# Nanobody designs against 8-oxo-dGTP diphosphatase

Target, 8-oxo-dGTP diphosphatase from Marinicella: MSRQIELNQPQQIVVLVLENSQGDILLTQRQAGKHLEGYWEFPGGKVEAPESLLEALERESLEEINYQPINPTLLIKLTHSYPNKTVQLHVYHCLAHNPQVHANEKQAMIWHHKSKLSSVKLPAANLKIINLLNK

Starting nanobody (both chains numbered sequentially): QVQLVESGGGLVQAGGSLRLSCAASGSIFNLEHRGWYRQAPGKQREVVATSLGGGTPIYADSVKGRFTISRDNDKNTVDLQMNNLKPEDTADYYCRAAEKGKGGKVKFYWGQGTQVTVSS

Here is the predicted structure of the unmutated complex.
Amino acid sequence: MSRQIELNQPQQIVVLVLENSQGDILLTQRQAGKHLEGYWEFPGGKVEAPESLLEALERESLEEINYQPINPTLLIKLTHSYPNKTVQLHVYHCLAHNPQVHANEKQAMIWHHKSKLSSVKLPAANLKIINLLNK
Amino acid sequence: QVQLVESGGGLVQAGGSLRLSCAASGSIFNLEHRGWYRQAPGKQREVVATSLGGGTPIYADSVKGRFTISRDNDKNTVDLQMNNLKPEDTADYYCRAAEKGKGGKVKFYWGQGTQVTVSS
Repeated sequence: MSRQIELNQPQQIVVLVLENSQGDILLTQRQAGKHLEGYWEFPGGKVEAPESLLEALERESLEEINYQPINPTLLIKLTHSYPNKTVQLHVYHCLAHNPQVHANEKQAMIWHHKSKLSSVKLPAANLKIINLLNK
Repeated sequence: QVQLVESGGGLVQAGGSLRLSCAASGSIFNLEHRGWYRQAPGKQREVVATSLGGGTPIYADSVKGRFTISRDNDKNTVDLQMNNLKPEDTADYYCRAAEKGKGGKVKFYWGQGTQVTVSS
């Protein structure tokens, strides 16, 4: 395999949509000085070889919010093409009764009802996820 | 550096019980997250139970009420008491621990596995 072929492989990203029994979704806030400062986002991150998608989801969840997802299900796979790379987001939905989470990266966290997600600052890339959660 | 060793697997009749034990070598300070996973032939590995330190343990729905995870920080162990075993519990069972490194990065350590077979 040439390095050019490897560089053209889609970047794999996992996203956790953690929903409690009240229909609230966990969001974390982007830190000051970062791109889209002040915006809210779902926990998640890049898949690091050799881990599987679910291993990456578990690792990111533990790193960011100290939570172990149980029985996550694939909600949607989103593909975004940019001039020099393709990104694939694997969005997992996890419904949990009274999940215990902690901000391990000192980020702000909120629980926000899925029907009212349009009232928070979310990156535009998340709109498809929000629409699917409210079907 | 960190080594996990499982024990307690074997053959048991449906309705029976087994206790799995996992001993970790190394500092317990960095191993707050301990859990049990299983993988049946031809299936994906799944989480069975997770102990995250101070909170309530988390269980897969298929084992709630039958399995109990416990930990002993002095002995660096995490155990899984499995009661009312069913044939569908047949799998390789793996212990996992998570170490928090610099910058809050999590590194997973896995045991070699122990086989549980539940006969009807």

All structures and effects on binding were computed, and none has been tested experimentally.

## L52M

L52, in the nanobody's CDR2, grazed target L62, N66 and Q68. With methionine there, predicted binding was unchanged, and the starting sequence remained the working design. M52 lay against target Y67 and Q68, apparently trading one modest hydrophobic fit for another.

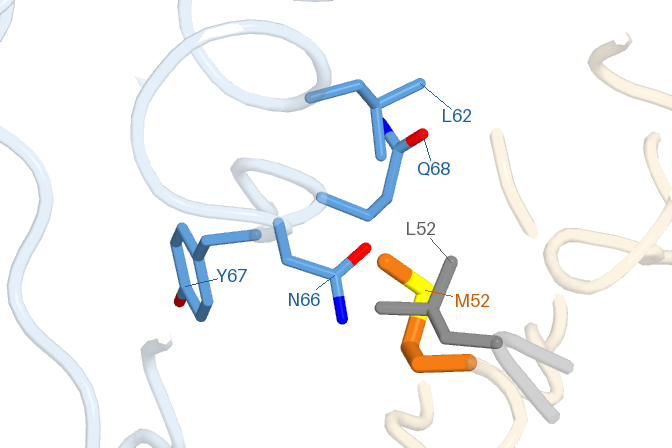
L52M near target L62, N66, Y67 and Q68, with the old side chain gray, the new one orange and target residues blue. In every panel, a dashed line is a polar contact in that particular model; the discussion ignores those that don't recur across predictions.

## H33N

H33 in CDR1 rested against target L62 and hydrogen-bonded to N66. Asparagine left predicted binding about the same and was not kept. It only brushed L62 and lacked the hydrogen bond, suggesting that this bond contributed little.

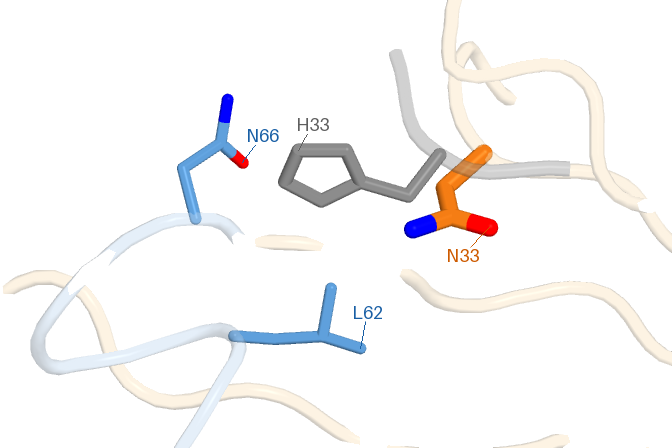
H33N beside target L62 and N66.

## K100R

K100 in CDR3 made only glancing contact with target L62 and N104. Arginine improved predicted binding and entered the working design. R100 hydrogen-bonded to target N66 and the backbone of L62. Its guanidinium group, with several donors, probably bridged the helix end and the following loop better than lysine's amine could.

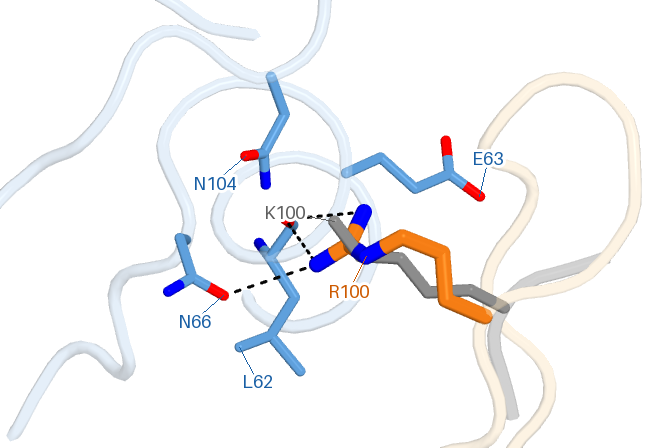
K100R with target L62, E63, N66 and N104.

## Y59L + R96K + R100Q

The nanobody's Y59 in CDR2 skimmed target I70. In CDR3, R96 formed a salt bridge with target E58 and a hydrogen bond to Q68, while R100 bonded to L62 and N66. Together, the replacements sharply reduced predicted binding and were dropped. No reliable pose emerged. Losing both arginines was a plausible cause, but the effects could not be separated.

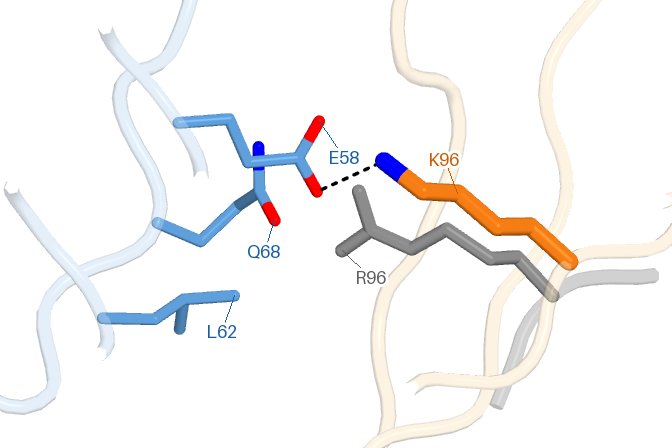
R96K with target E58, L62 and Q68.

## R100Y

R100 hydrogen-bonded to target N66 and the L62 backbone. Tyrosine was predicted to destabilize the complex, so arginine stayed. Y100 retained only the N66 bond, suggesting that reaching the backbone was part of arginine's advantage.

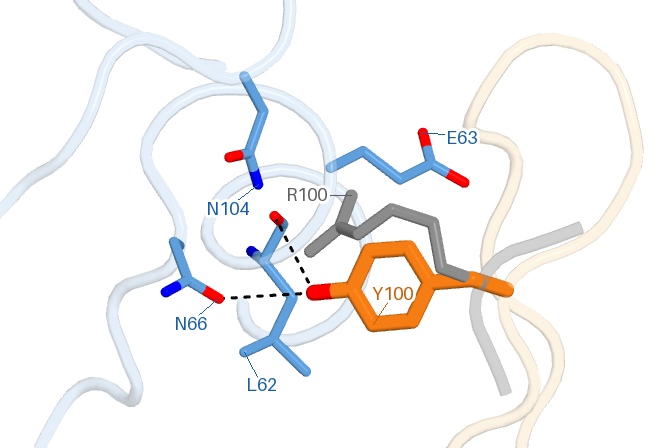
R100Y with target L62, E63, N66 and N104.

## K105R

K105 in CDR3 lightly touched target E63. Predicted binding was unchanged with arginine, and the replacement was not adopted. R105 formed salt bridges with target E48 and E63 but approached the positive R59. Repulsion may have offset the gain, or these ion pairs may simply have been worth little.

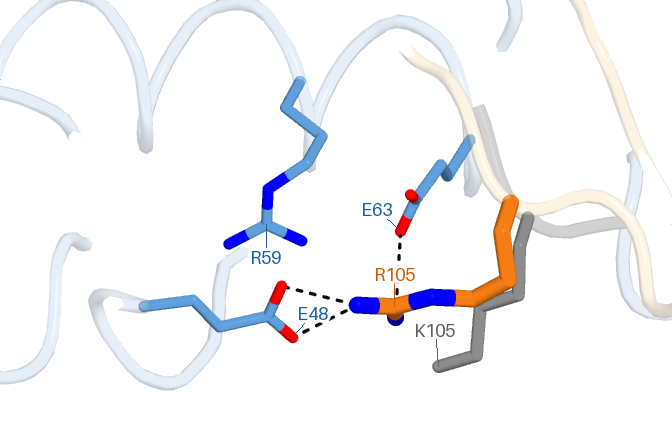
K105R among target E48, R59 and E63.

## I58Q

The nanobody's I58, in CDR2, lay against target Y67 and I70. Glutamine was predicted to stabilize the complex and joined R100 in the working design. It contacted target Y67 and Q68 and hydrogen-bonded to the Q68 backbone. An amide can pair with a loop's exposed backbone as isoleucine cannot, which may explain the improvement.

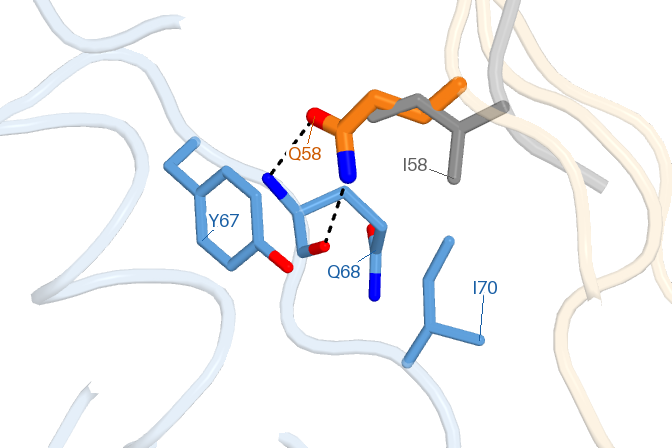
I58Q against target Y67, Q68 and I70.

## R96N

R96 paired with target E58 and hydrogen-bonded to Q68. Asparagine greatly reduced predicted binding and was rejected. N96 made no lasting contact, and the nanobody's Q58 also lost its hold on target Y67 and Q68. The short, neutral side chain probably could not substitute for an arginine linking the target's helix and loop.

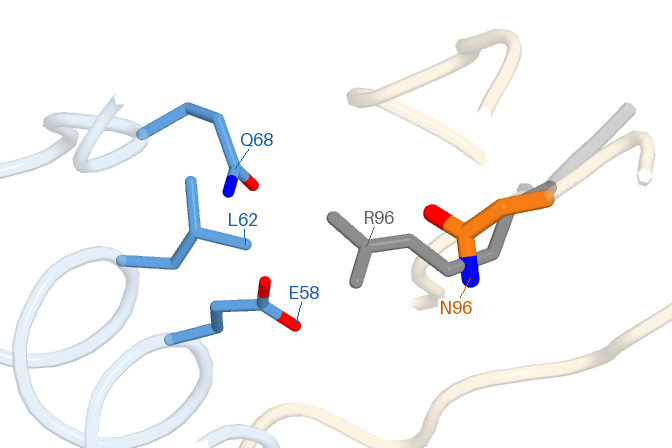
R96N with target E58, L62 and Q68.

## L52M + Y59V + F108P

In the working design, L52 contacted target L62 and Y67, Y59 grazed target I70, and F108 in CDR3 covered target E58, R59 and L62. Predicted binding fell steeply with the three replacements, which were discarded.

M52 reached target L62, N66, Y67 and Q68, and framework Y37 gained a hydrogen bond to target E58. However, V59 and P108 made no consistent contact, and the nanobody's V47 and Q58 lost touch with target Q68. Proline, which removes the aromatic ring and constrains the backbone, was a likely contributor, though it was not tested alone.

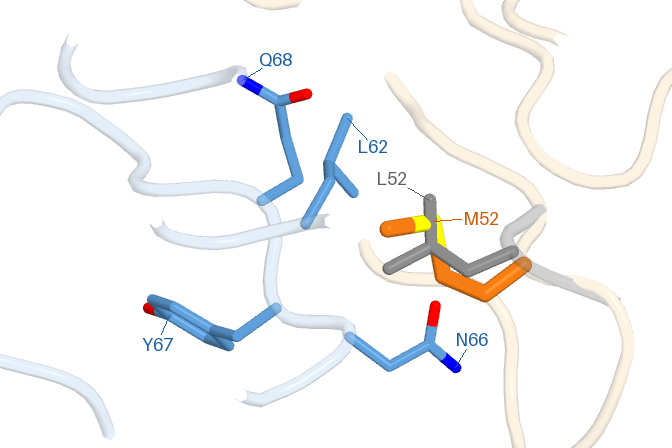
L52M with target L62, N66, Y67 and Q68.

## L52H + Q58F + R96H

The nanobody's L52 touched target L62 and Y67, its Q58 engaged Y67 and Q68, and its R96 bonded to E58 and Q68. The combination was predicted to destabilize the complex severely and was set aside. No dependable binding mode was found. Given the R96N result, replacing that arginine with a shorter, mostly neutral histidine might have been enough, but the other replacements could also have contributed.

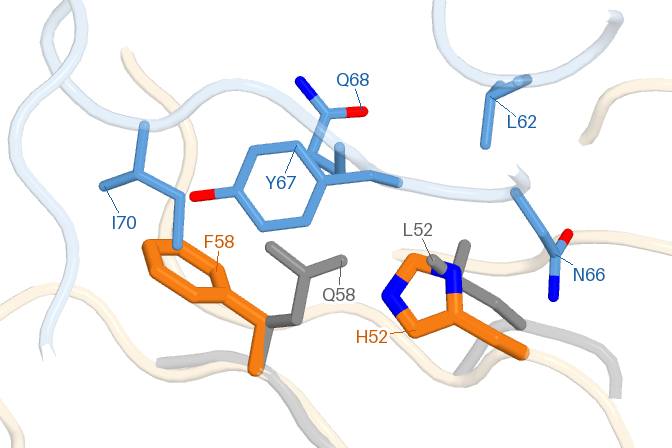
Q58F and L52H laid onto the earlier design's pose, with target L62, N66, Y67, Q68 and I70.

## G53N + G54S + K105R

G53 and G54 in CDR2 had no persistent target contact, and K105 brushed target E48 and E63. Predicted binding was essentially unchanged, and the working design stood. N53 and S54 stayed off the target, while R105 formed salt bridges with both glutamates. The nanobody's Q58 lost its contacts with target Y67 and Q68, so gains and losses may have cancelled, or neither mattered much.

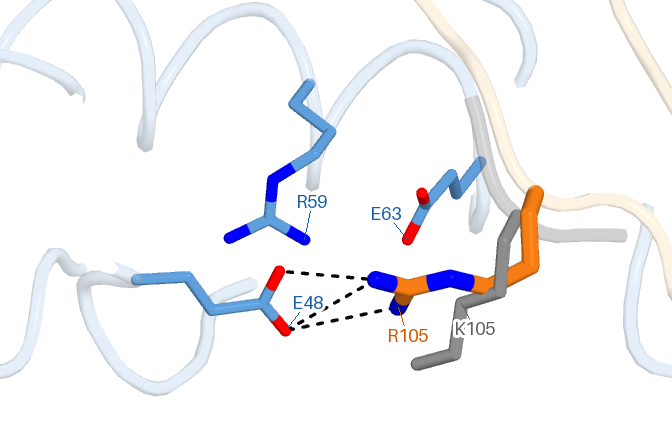
K105R with target E48, R59 and E63.

## K105R

K105 still sat at the fringe of target E48 and E63. Arginine alone, now in the Q58 background, left predicted binding unchanged and was not retained. It paired with target E48 and again approached R59. Its shifting partners suggested a mobile surface side chain whose salt bridges added little.

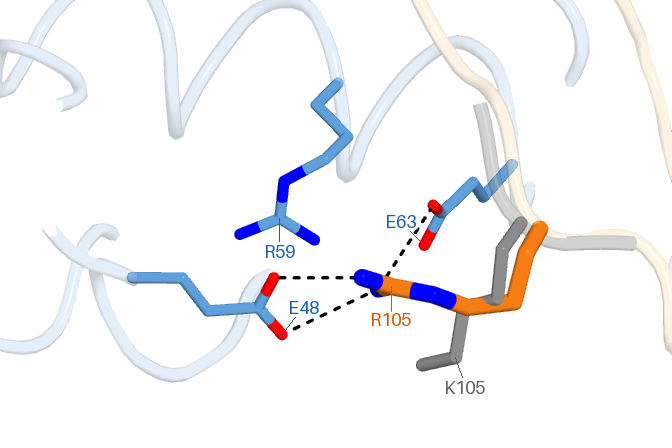
K105R near target E48, R59 and E63.

## I28V + R34M + L52M

I28 and R34 in CDR1 made no regular contact with the target, whereas L52 leaned on target L62 and Y67. Predicted binding improved, and all three replacements passed into the working design.

V28 and M34 remained out of contact, and M52 only grazed target N66. The nanobody's Y37 gained packing and a hydrogen bond with target E58, while its Q58 lost the contacts with Y67 and Q68. These shifts did not clearly explain the improvement. L52M had been neutral in the starting design, and no single replacement could be credited.

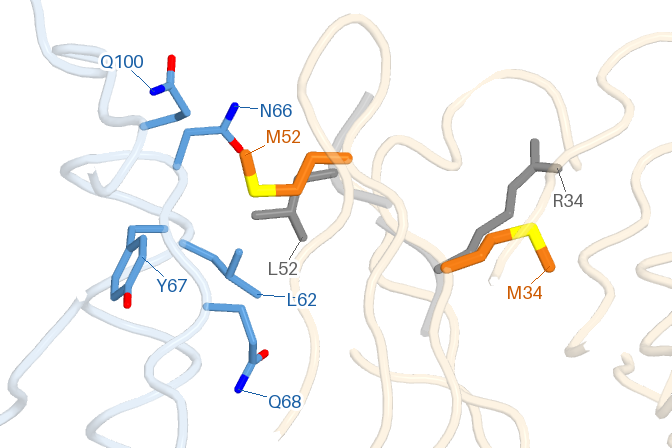
L52M and R34M with target L62, N66, Y67, Q68 and Q100.

## H33V + E99Q + F108L

H33 engaged target L62 and N66, E99 in CDR3 had no stable partner, and F108 spanned target E58, R59 and L62. The replacements left predicted binding about level and were not carried forward.

V33 kept the L62 contact, Q99 stayed unengaged, and L108 moved to target E55. Framework V47 gained contact and a backbone hydrogen bond with target N71, and M52 settled against N66. These additions may have compensated for what the two rings had supplied.

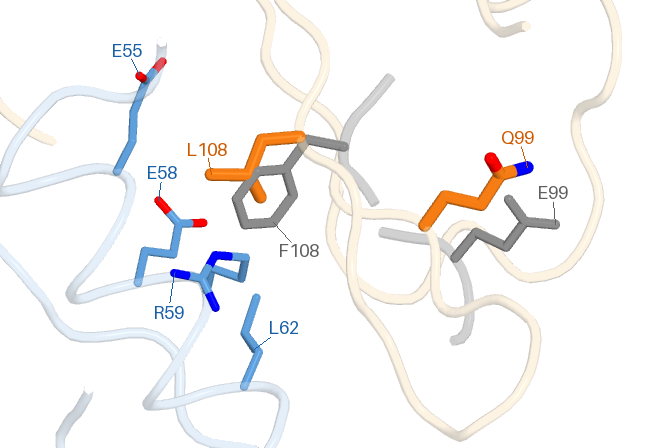
F108L and E99Q with target E55, E58, R59 and L62.

## A98F

A98 in CDR3 just reached target L62. Phenylalanine reduced predicted binding, so alanine was retained. F98 pressed against L62, but the nanobody's H33 lost its own contact there. Since H33N had been tolerated, crowding by the large ring seemed a likelier cause than that lost contact alone.

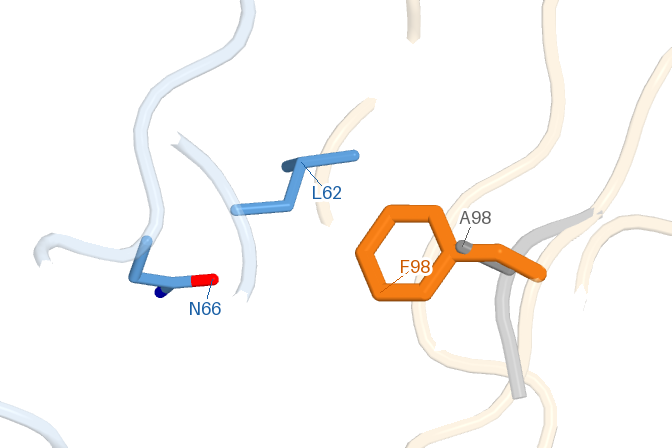
A98F beside target L62 and N66.

## Y59R

The nanobody's Y59 made marginal contact with target I70. Arginine produced no appreciable change in predicted binding and was not kept. It too only skimmed I70, consistent with a peripheral position. Elsewhere, the nanobody's M52 met target N66, its Q58 exchanged I70 for Y67 and the Q68 backbone, and its Y37 let go of target E58.

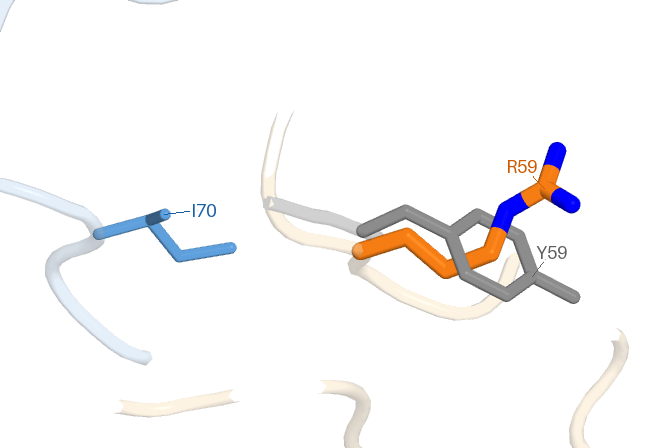
Y59R next to target I70.

## H33S + R100L + V106R

H33 and R100 both engaged target L62 and N66. V106 in CDR3 nestled against target L62 and E63, with its backbone hydrogen-bonded to E63. Predicted binding was greatly reduced, and the design was abandoned. The complex had no trustworthy pose. Leucine could not supply R100's hydrogen bonds, and arginine may have fitted poorly in valine's place, but neither effect was isolated.

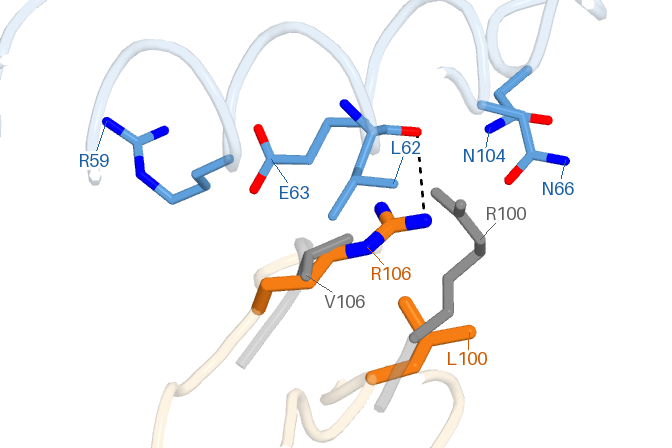
V106R and R100L with target R59, L62, E63, N66 and N104.

## The resulting design

The best design carried I28V + R34M + L52M + I58Q + K100R. Its predicted binding was much improved over the start, and its interface was modelled with confidence.

Final nanobody: QVQLVESGGGLVQAGGSLRLSCAASGSVFNLEHMGWYRQAPGKQREVVATSMGGGTPQYADSVKGRFTISRDNDKNTVDLQMNNLKPEDTADYYCRAAERGKGGKVKFYWGQGTQVTVSS

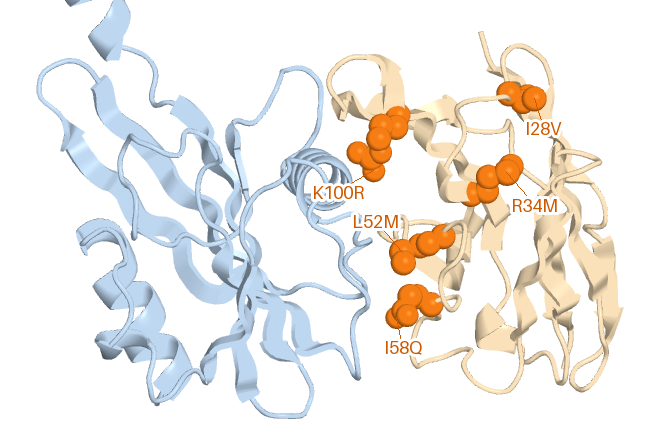
The final complex, with the target pale blue, the nanobody pale orange and side chains that differ from the start as orange spheres.

## What the target wants from a binder

The predictions favored a binder that spanned the target helix bearing E58, L62 and E63 and the loop from N66 to I70. Arginine was preferred at nanobody position 96, bridging target E58 and Q68, and at position 100, reaching N66 and the L62 backbone. Y37 also bonded to target E58 and Q68, though it was never varied.

The nanobody's H33, V106 and F108 surrounded target L62. Position 33 tolerated asparagine, and a design with valine there and leucine at 108 held level, so aromatic rings did not appear essential. Along the target loop, the nanobody's T50 met Q68, while V47 and Q58 met I70. Glutamine was favored over isoleucine at 58, although its backbone hydrogen bond came and went and was absent from the final model.

The predictions argued against a short, neutral residue at nanobody position 96, tyrosine or a return to lysine at 100, and bulk at 98. Proline at 108 and arginine at 106 were suspect, but appeared only in combinations. Extra salt bridges from position 105 brought no predicted benefit.